A binder for this bacterial DUF433 domain-containing protein faced a mixed surface: nonpolar side chains spread across helices and loops, interrupted by hydrogen-bonding groups and charges. The chemical problem was to cover the former while accommodating the latter.

Target sequence: MKDSVINMDPEIMGGTPVFRGTRVPIQTFIEHLRRNGGIDDFFDNFPGVSREQVIELIEELEGVKEGLLVTA

Starting minibinder, 93 residues: MSKRAKTKLIIIALNLLIIVMLLALIEEAGSATDDQIRDIQDALDMDKESMQELKEEAKKKDDEEDKRELKKAKKLYDKHYDRFQKILEKRNQ

Modelled complex:
């Protein structure tokens, strides 16, 4: 996936998966997703990540069906 | 499926995606960094917790769709947990 919203560059936090164009880890978003109101807090704390990028991330889950849990 | 169950499955799926991507990088590179190991372990730990929460919800509501999706998630978790353990064993040799 050459246009993925998930970027894993060894020069960025040792290859930690980040939102493309940022240094914000995908795992940071996942941690916020677990909490009530956490998504709003996430965008407040990490304004470099757009709502569109989060939508793209969720859409990638649907595109990677095999080997992963996806919705019907 | 409830909104809470769907959210937990999304969390599990995102963490599994991260785990798979990191494992692929490690296998391609032939070695793992400390940061990569930590990231995989953190994602596995969060998924274990999320699956436990989903298990309790599915049991309480007796929801067959939730149980079926949890079974799929656990199968994938166990597969990639085993891949990760093999990497740790090789690193410790």
């Amino acid at each position: 996936m050459k246009d993925s919203v998930i970027n894993m560059d060894p020069e960025i936090m040792g290859g930690t998966p980040v939102f493309r164009g940022t240094r914000v880890p995908i795992q940071t978003f996942i941690e916020h997703l677990r909490r009530n109101g956490g998504i709003d807090d996430f965008f407040d704390n990490f304004p470099g990540v757009s709502r569109e990028q989060v939508i793209e991330l969720i859409e990638e889950l649907e595109g990677v069906k095999e080997g992963l849990l996806v919705t019907a | 499926m409830s909104k809470r169950a769907k959210t937990k499955l999304i969390i599990i799926a995102l963490n599994l995606l991260i785990i798979v991507m990191l494992l692929a990088l490690i296998e391609e590179a032939g070695s793992a960094t400390d940061d990569q190991i930590r990231d995989i372990q953190d994602a596995l730990d969060m998924d274990k917790e999320s699956m436990q929460e989903l298990k309790e919800e599915a049991k309480k509501k007796d929801d067959e769709e939730d149980k079926r999706e949890l079974k799929k998630a656990k199968k994938l978790y166990d597969k990639h947990y085993d891949r990760f353990q093999k990497i740790l064993e090789k690193r410790n040799q």

The binder's first helix supplied most of the nonpolar contacts, its second met the polar groups, and its third touched target Leu68. All structures and outcomes here came from computed predictions of the interface, not from measurements. Each step made one swap in the template, the best design up to that point.

## Step 1: T7I

With T7I installed, the design was predicted to be a superior binder. Threonine and isoleucine at this first-helix position both only grazed target Leu33, although binder Asp39 gained packing against target Thr16. Replacing a hydroxyl with hydrocarbon may have suited the neighboring leucine, but the local contacts did not explain the gain. Ile7 entered the template.

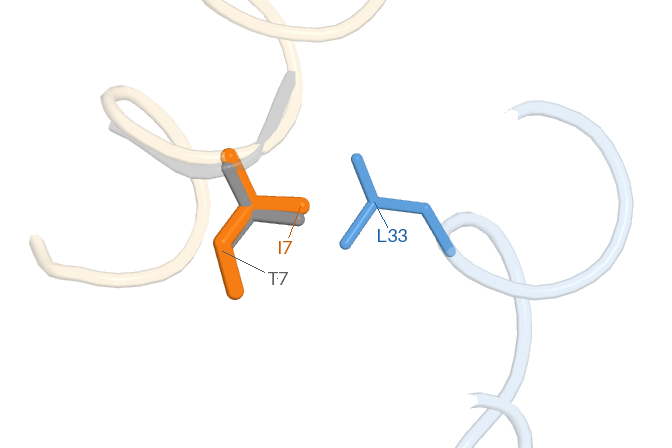
T7I beside target Leu33, with the old side chain in gray, the new one in orange and the target in blue. Only one of the repeated predictions is pictured each time, with dashes for its possible hydrogen bonds; only those that persist from model to model count as bonds in the text.

## Step 2: I18F

For I18F, predicted binding worsened sharply. Ile18, in the first helix, had rested against target Ile26, whereas the phenylalanine variant could not be placed reliably. The ring was perhaps too large for the space.

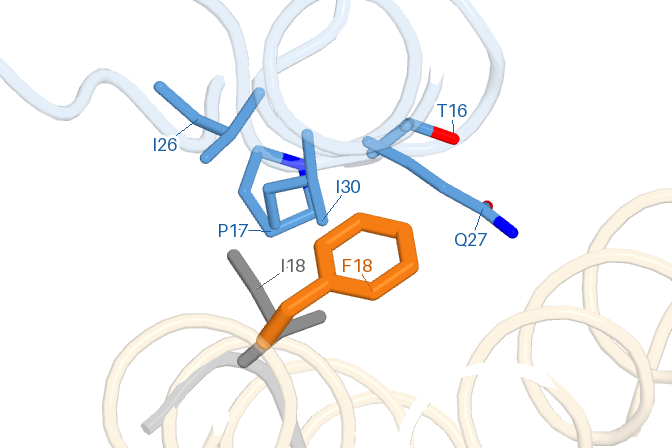
I18F with target Pro17, Ile26, Gln27 and Ile30.

## Step 3: L22F

Given L22F, expected binding was diminished. Leu22, further along the first helix, had covered target Met8 and Pro17. Phenylalanine met Thr16 and Pro17 instead, and binder Asp39 lost its hydrogen bond and packing with target Thr16, suggesting that the ring disturbed the fit along this loop.

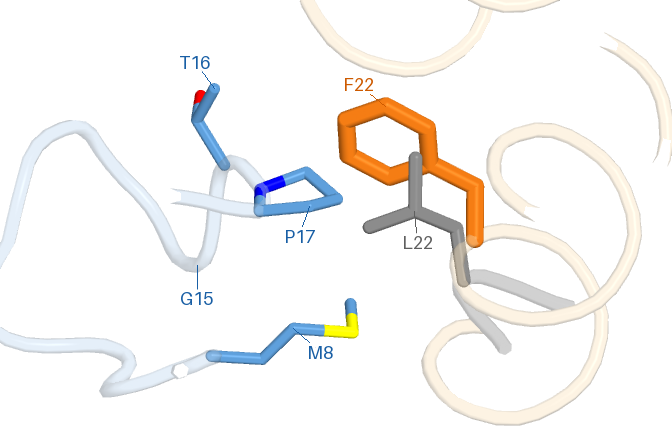
L22F with target Met8, Thr16 and Pro17.

## Step 4: D35E

Once D35E was made, the modelled interaction stayed about as strong as the template's. Asp35, in the second helix, had lain against target Gly14; the longer glutamate merely brushed target Met13 and Thr16. Extending the same charge apparently offered little, and the swap was not kept.

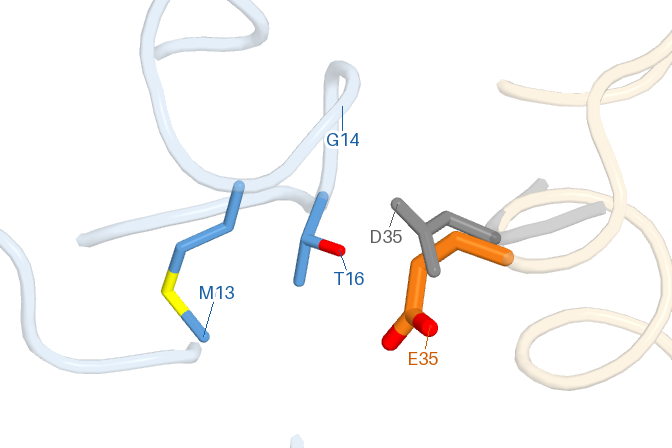
D35E with target Met13, Gly14 and Thr16.

## Step 5: D35I

Once D35I was introduced, the predicted interaction strengthened. Isoleucine lay against target Gly14 just as aspartate had. Unlike either acid, it could plausibly cover this spot without the cost of stripping water from a charge. Ile35 joined Ile7 in the template.

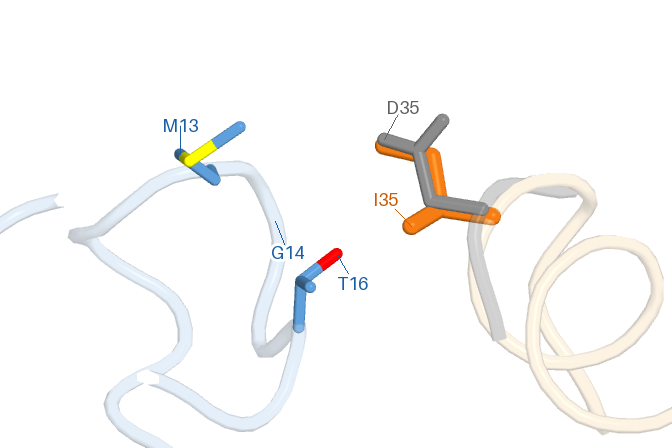
D35I with target Met13, Gly14 and Thr16.

## Step 6: I11R

With I11R installed, the design was a far inferior binder by prediction. Ile11, in the first helix, had nestled among target Ile30, Leu33 and Arg34; the arginine variant had no dependable binding geometry. A long cation probably suited neither the hydrocarbon nor the target's own positive charge.

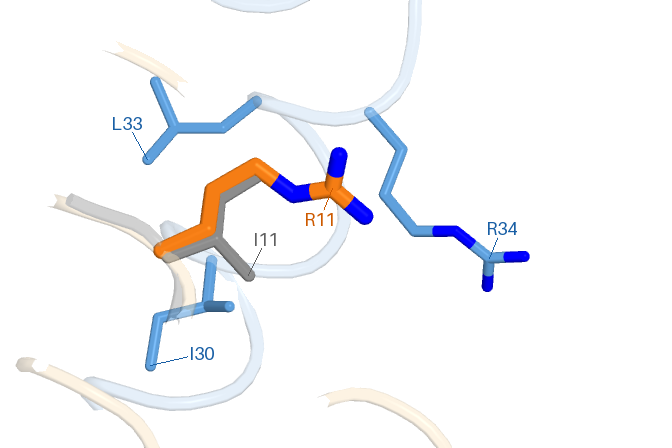
I11R with target Ile30, Leu33 and Arg34.

## Step 7: D39F

The computed consequence of D39F was poorer binding. Asp39, in the second helix, had hydrogen-bonded to target Thr16. Phenylalanine packed against target Thr16 and Gln27 and kept a backbone hydrogen bond to Gln27, but the added contact apparently could not repay the lost side-chain bond.

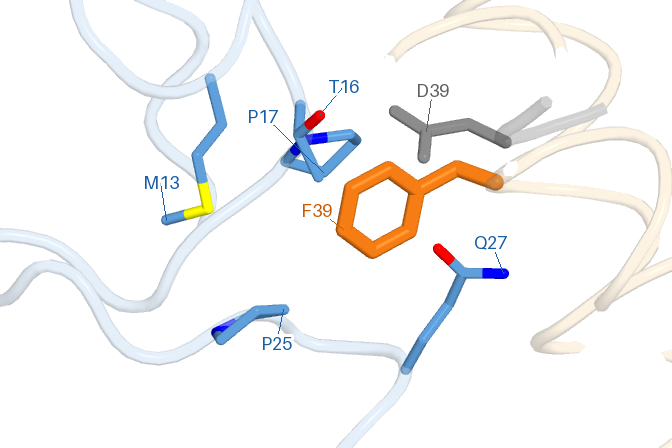
D39F with target Thr16, Pro17 and Gln27.

## Step 8: I11E

Given I11E, binding was expected to diminish. Glutamate retained isoleucine's contacts with target Ile30, Leu33 and Arg34 and added a hydrogen bond to the Arg34 backbone. However, binder Ala13 parted from target Leu69, and binder Leu76 from target Leu68. Either charge seemed costly here, the negative one less so.

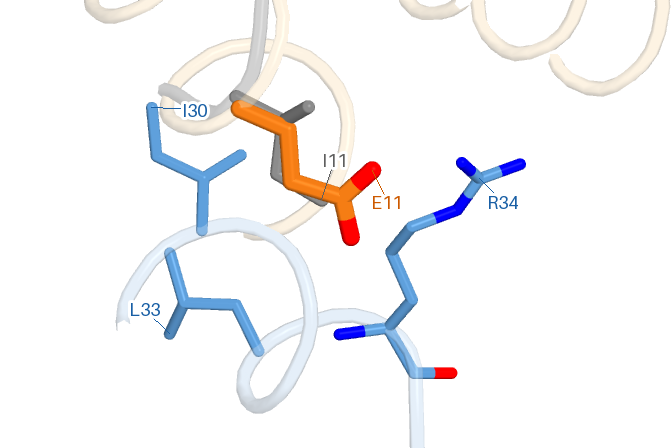
I11E with target Ile30, Leu33 and Arg34.

## Step 9: S50V

Once S50V was made, the modelled interaction was strengthened. Ser50, in the second helix, had scarcely reached target Arg34, whereas valine packed against it. Arginine carries a hydrocarbon stem beneath its charge, which valine's methyl groups may have helped to cover. Val50 was carried forward.

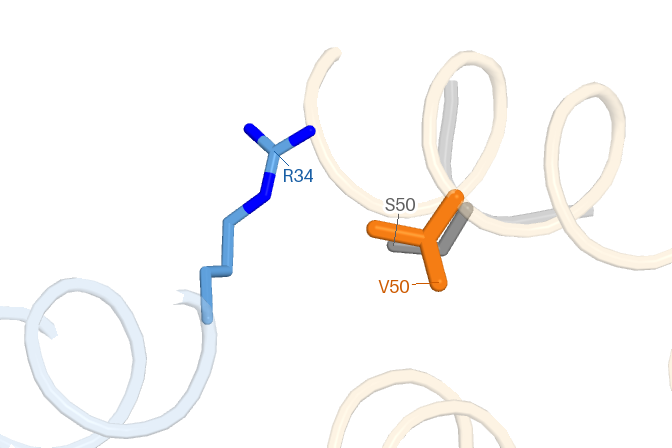
S50V with target Arg34.

## Step 10: L14M

Once L14M was introduced, the predicted interaction weakened. Leu14, in the first helix, had sat among target Phe29, Ile30, Leu57 and Leu61. Methionine kept these partners and added target Leu33, while binder Leu76 lost target Leu69. The flexible chain may have fitted less snugly than branched leucine, despite reaching further.

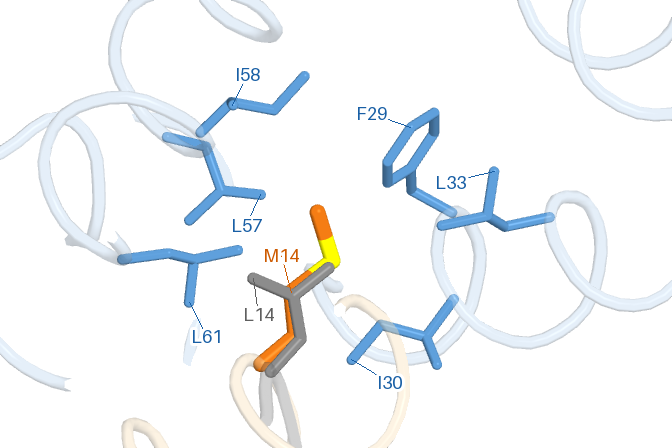
L14M with target Phe29, Ile30, Leu33, Leu57 and Leu61.

## Step 11: D39P

With D39P installed, the binder was predicted to be greatly inferior. The hydrogen bond to target Thr16 vanished, though a backbone bond to target Gln27 appeared and binder Ile18 also reached Gln27. Binder Val20, Ile35 and Leu76 lost target Leu68, Gly14 and Leu69, respectively. Beyond removing the carboxylate, proline probably strained the second helix.

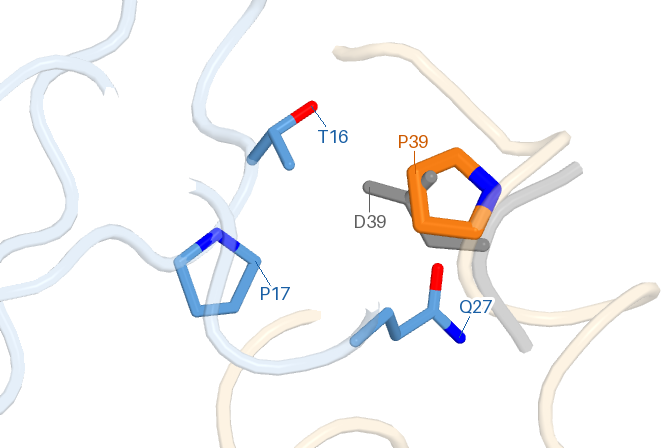
D39P with target Thr16, Pro17 and Gln27.

## Step 12: A43S

For A43S, computed binding roughly held. Ala43, in the second helix, had only skimmed target Gln27. Serine hydrogen-bonded to it, as did the backbone of binder Asp39. These bonds may simply have replaced bonds to water, and the template kept alanine.

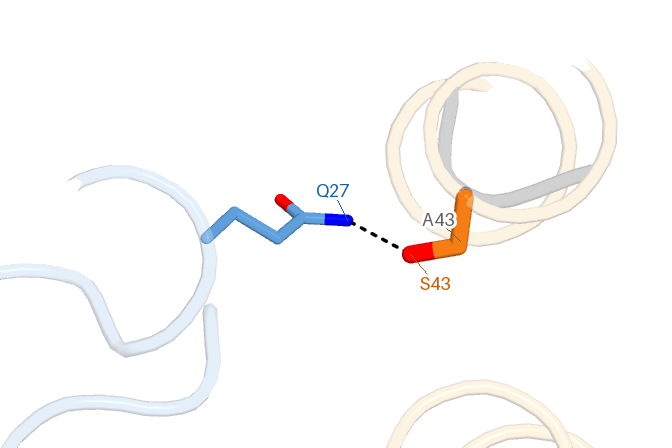
A43S with target Gln27.

## Step 13: I10V

Given I10V, expected binding was essentially unaltered. Both side chains made only glancing contact from the first helix with target Leu33, Ile58 and Leu61. Binder Val20 and Leu76 lost target Leu68 and Leu69, respectively, without evident cost. Ile10 stayed.

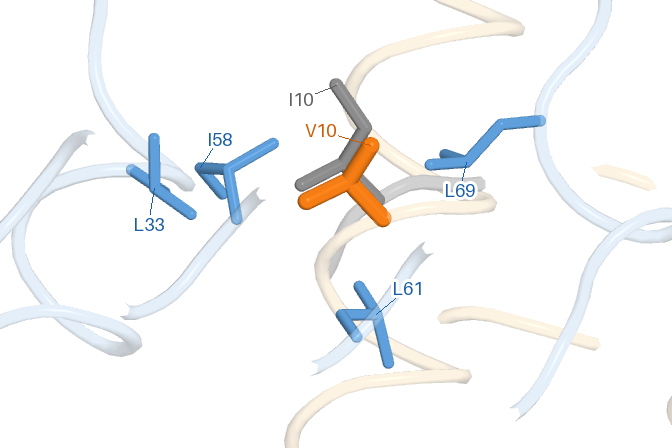
I10V with target Leu33, Ile58 and Leu61.

## Step 14: L76I

Once L76I was made, the predicted interaction was largely preserved. Either isomer reached from the third helix to target Leu68 and Leu69, although binder Val50 lost its packing against target Arg34. Branching seemed unimportant here, and Leu76 remained.

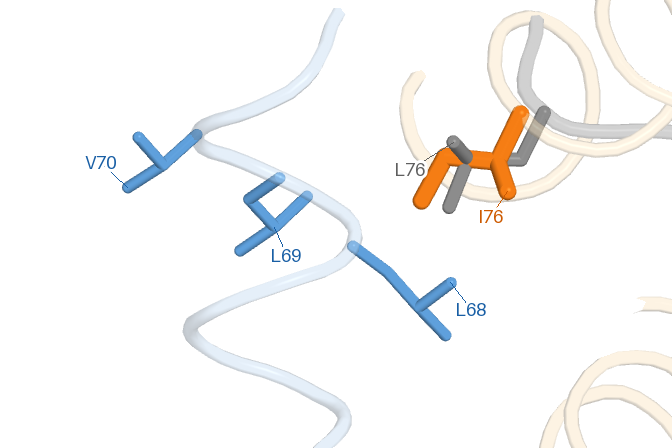
L76I with target Leu68, Leu69 and Val70.

## Step 15: L22F

Once L22F was introduced into the template now carrying Ile35 and Val50, the modelled interaction weakened. This time phenylalanine kept leucine's partners, target Met8 and Pro17, but binder Val20, Asp39 and Met46 lost packing against target Leu68, Thr16 and Glu31, respectively. In both backgrounds, the ring seemed to be accommodated at the expense of other contacts.

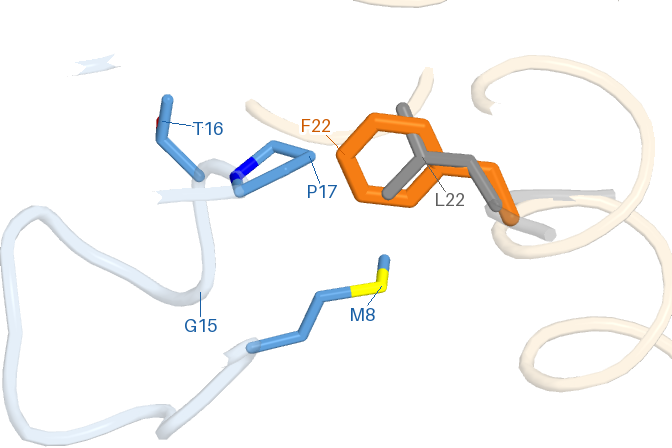
L22F with target Met8, Gly15, Thr16 and Pro17.

## Step 16: L14W

With L14W installed, the design was predicted to be a much poorer binder. Tryptophan kept target Ile30 and Leu61 but exchanged Phe29 and Leu57 for Pro17, Ile26 and a hydrogen bond to Gln27. The binder shifted, gaining contacts with target Glu62 and Lys65, while its Ala13, Asn15 and Leu17 lost target Leu61, Ile30 and Ile6, respectively. The indole was presumably too bulky for leucine's place.

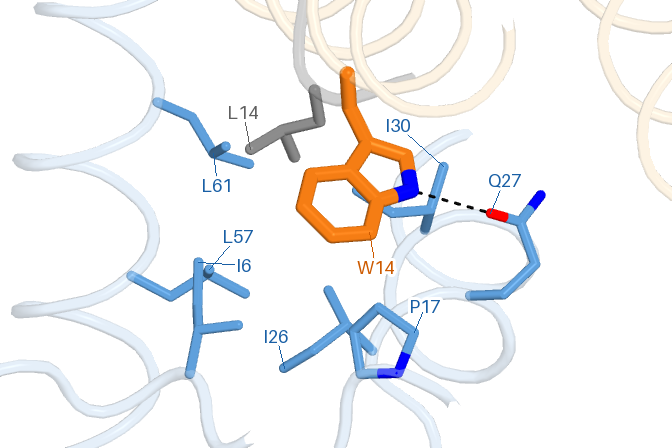
L14W with target Pro17, Ile26, Gln27, Ile30 and Leu61.

## Step 17: L76Q

For L76Q, computed binding held about level. Glutamine found no lasting partner in place of target Leu68 and Leu69, and binder Ile10 gained contact with Leu68 as binder Val20 lost it. This third-helix contact thus appeared dispensable, though the swap was not adopted.

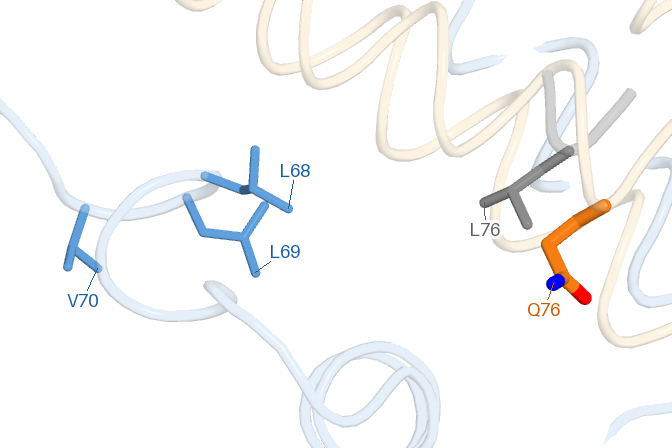
L76Q with target Leu68, Leu69 and Val70.

## Step 18: A13V

Given A13V, expected binding was reduced. Valine, like alanine, touched target Leu61, but binder Leu17, Val20 and Ile35 lost target Leu61, Leu68 and Gly14, respectively. The extra bulk may have propped the first helix away from the surface.

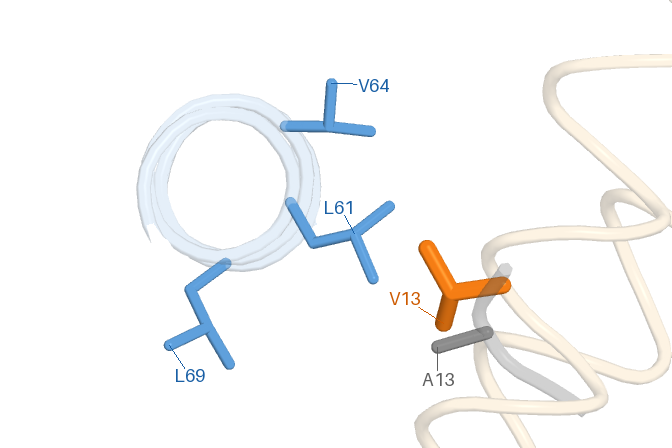
A13V with target Leu61, Val64 and Leu69.

## The resulting design

The best design combined T7I, D35I and S50V, and its predicted binding was far better than that of the start.

Final sequence: MSKRAKIKLIIIALNLLIIVMLLALIEEAGSATDIQIRDIQDALDMDKEVMQELKEEAKKKDDEEDKRELKKAKKLYDKHYDRFQKILEKRNQ

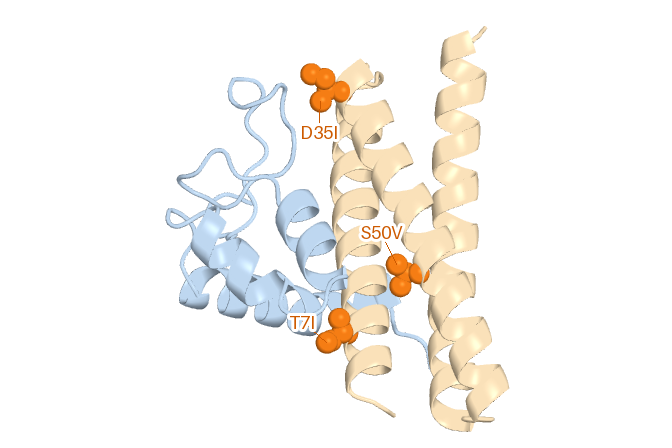
The whole final complex, with the target in pale blue, the binder in pale orange and the side chains that differ from the start as orange spheres.

The predictions favored a closely fitted, largely aliphatic first helix: binder Ile11 against target Ile30, Leu33 and Arg34; binder Leu14 among target Phe29, Ile30, Leu57 and Leu61; binder Ile18 and Leu22 around target Pro17; and a small binder Ala13 against target Leu61. Binder Leu17, Met21 and Leu25, never varied, extended this face over target Ile6 and Met8.

On the second helix, they favored Asp39 as a hydrogen-bond partner for target Thr16, while the untested Glu49 and Glu53 formed salt bridges with target Arg34. Branched nonpolar side chains were preferred to the small polar ones at binder positions 7, 35 and 50, and positions 10, 43 and 76 tolerated the swaps tried. In the binder, the predictions argued against charge at 11, added bulk at 13, methionine at 14, aromatic rings at 14, 18, 22 or 39, and proline at 39.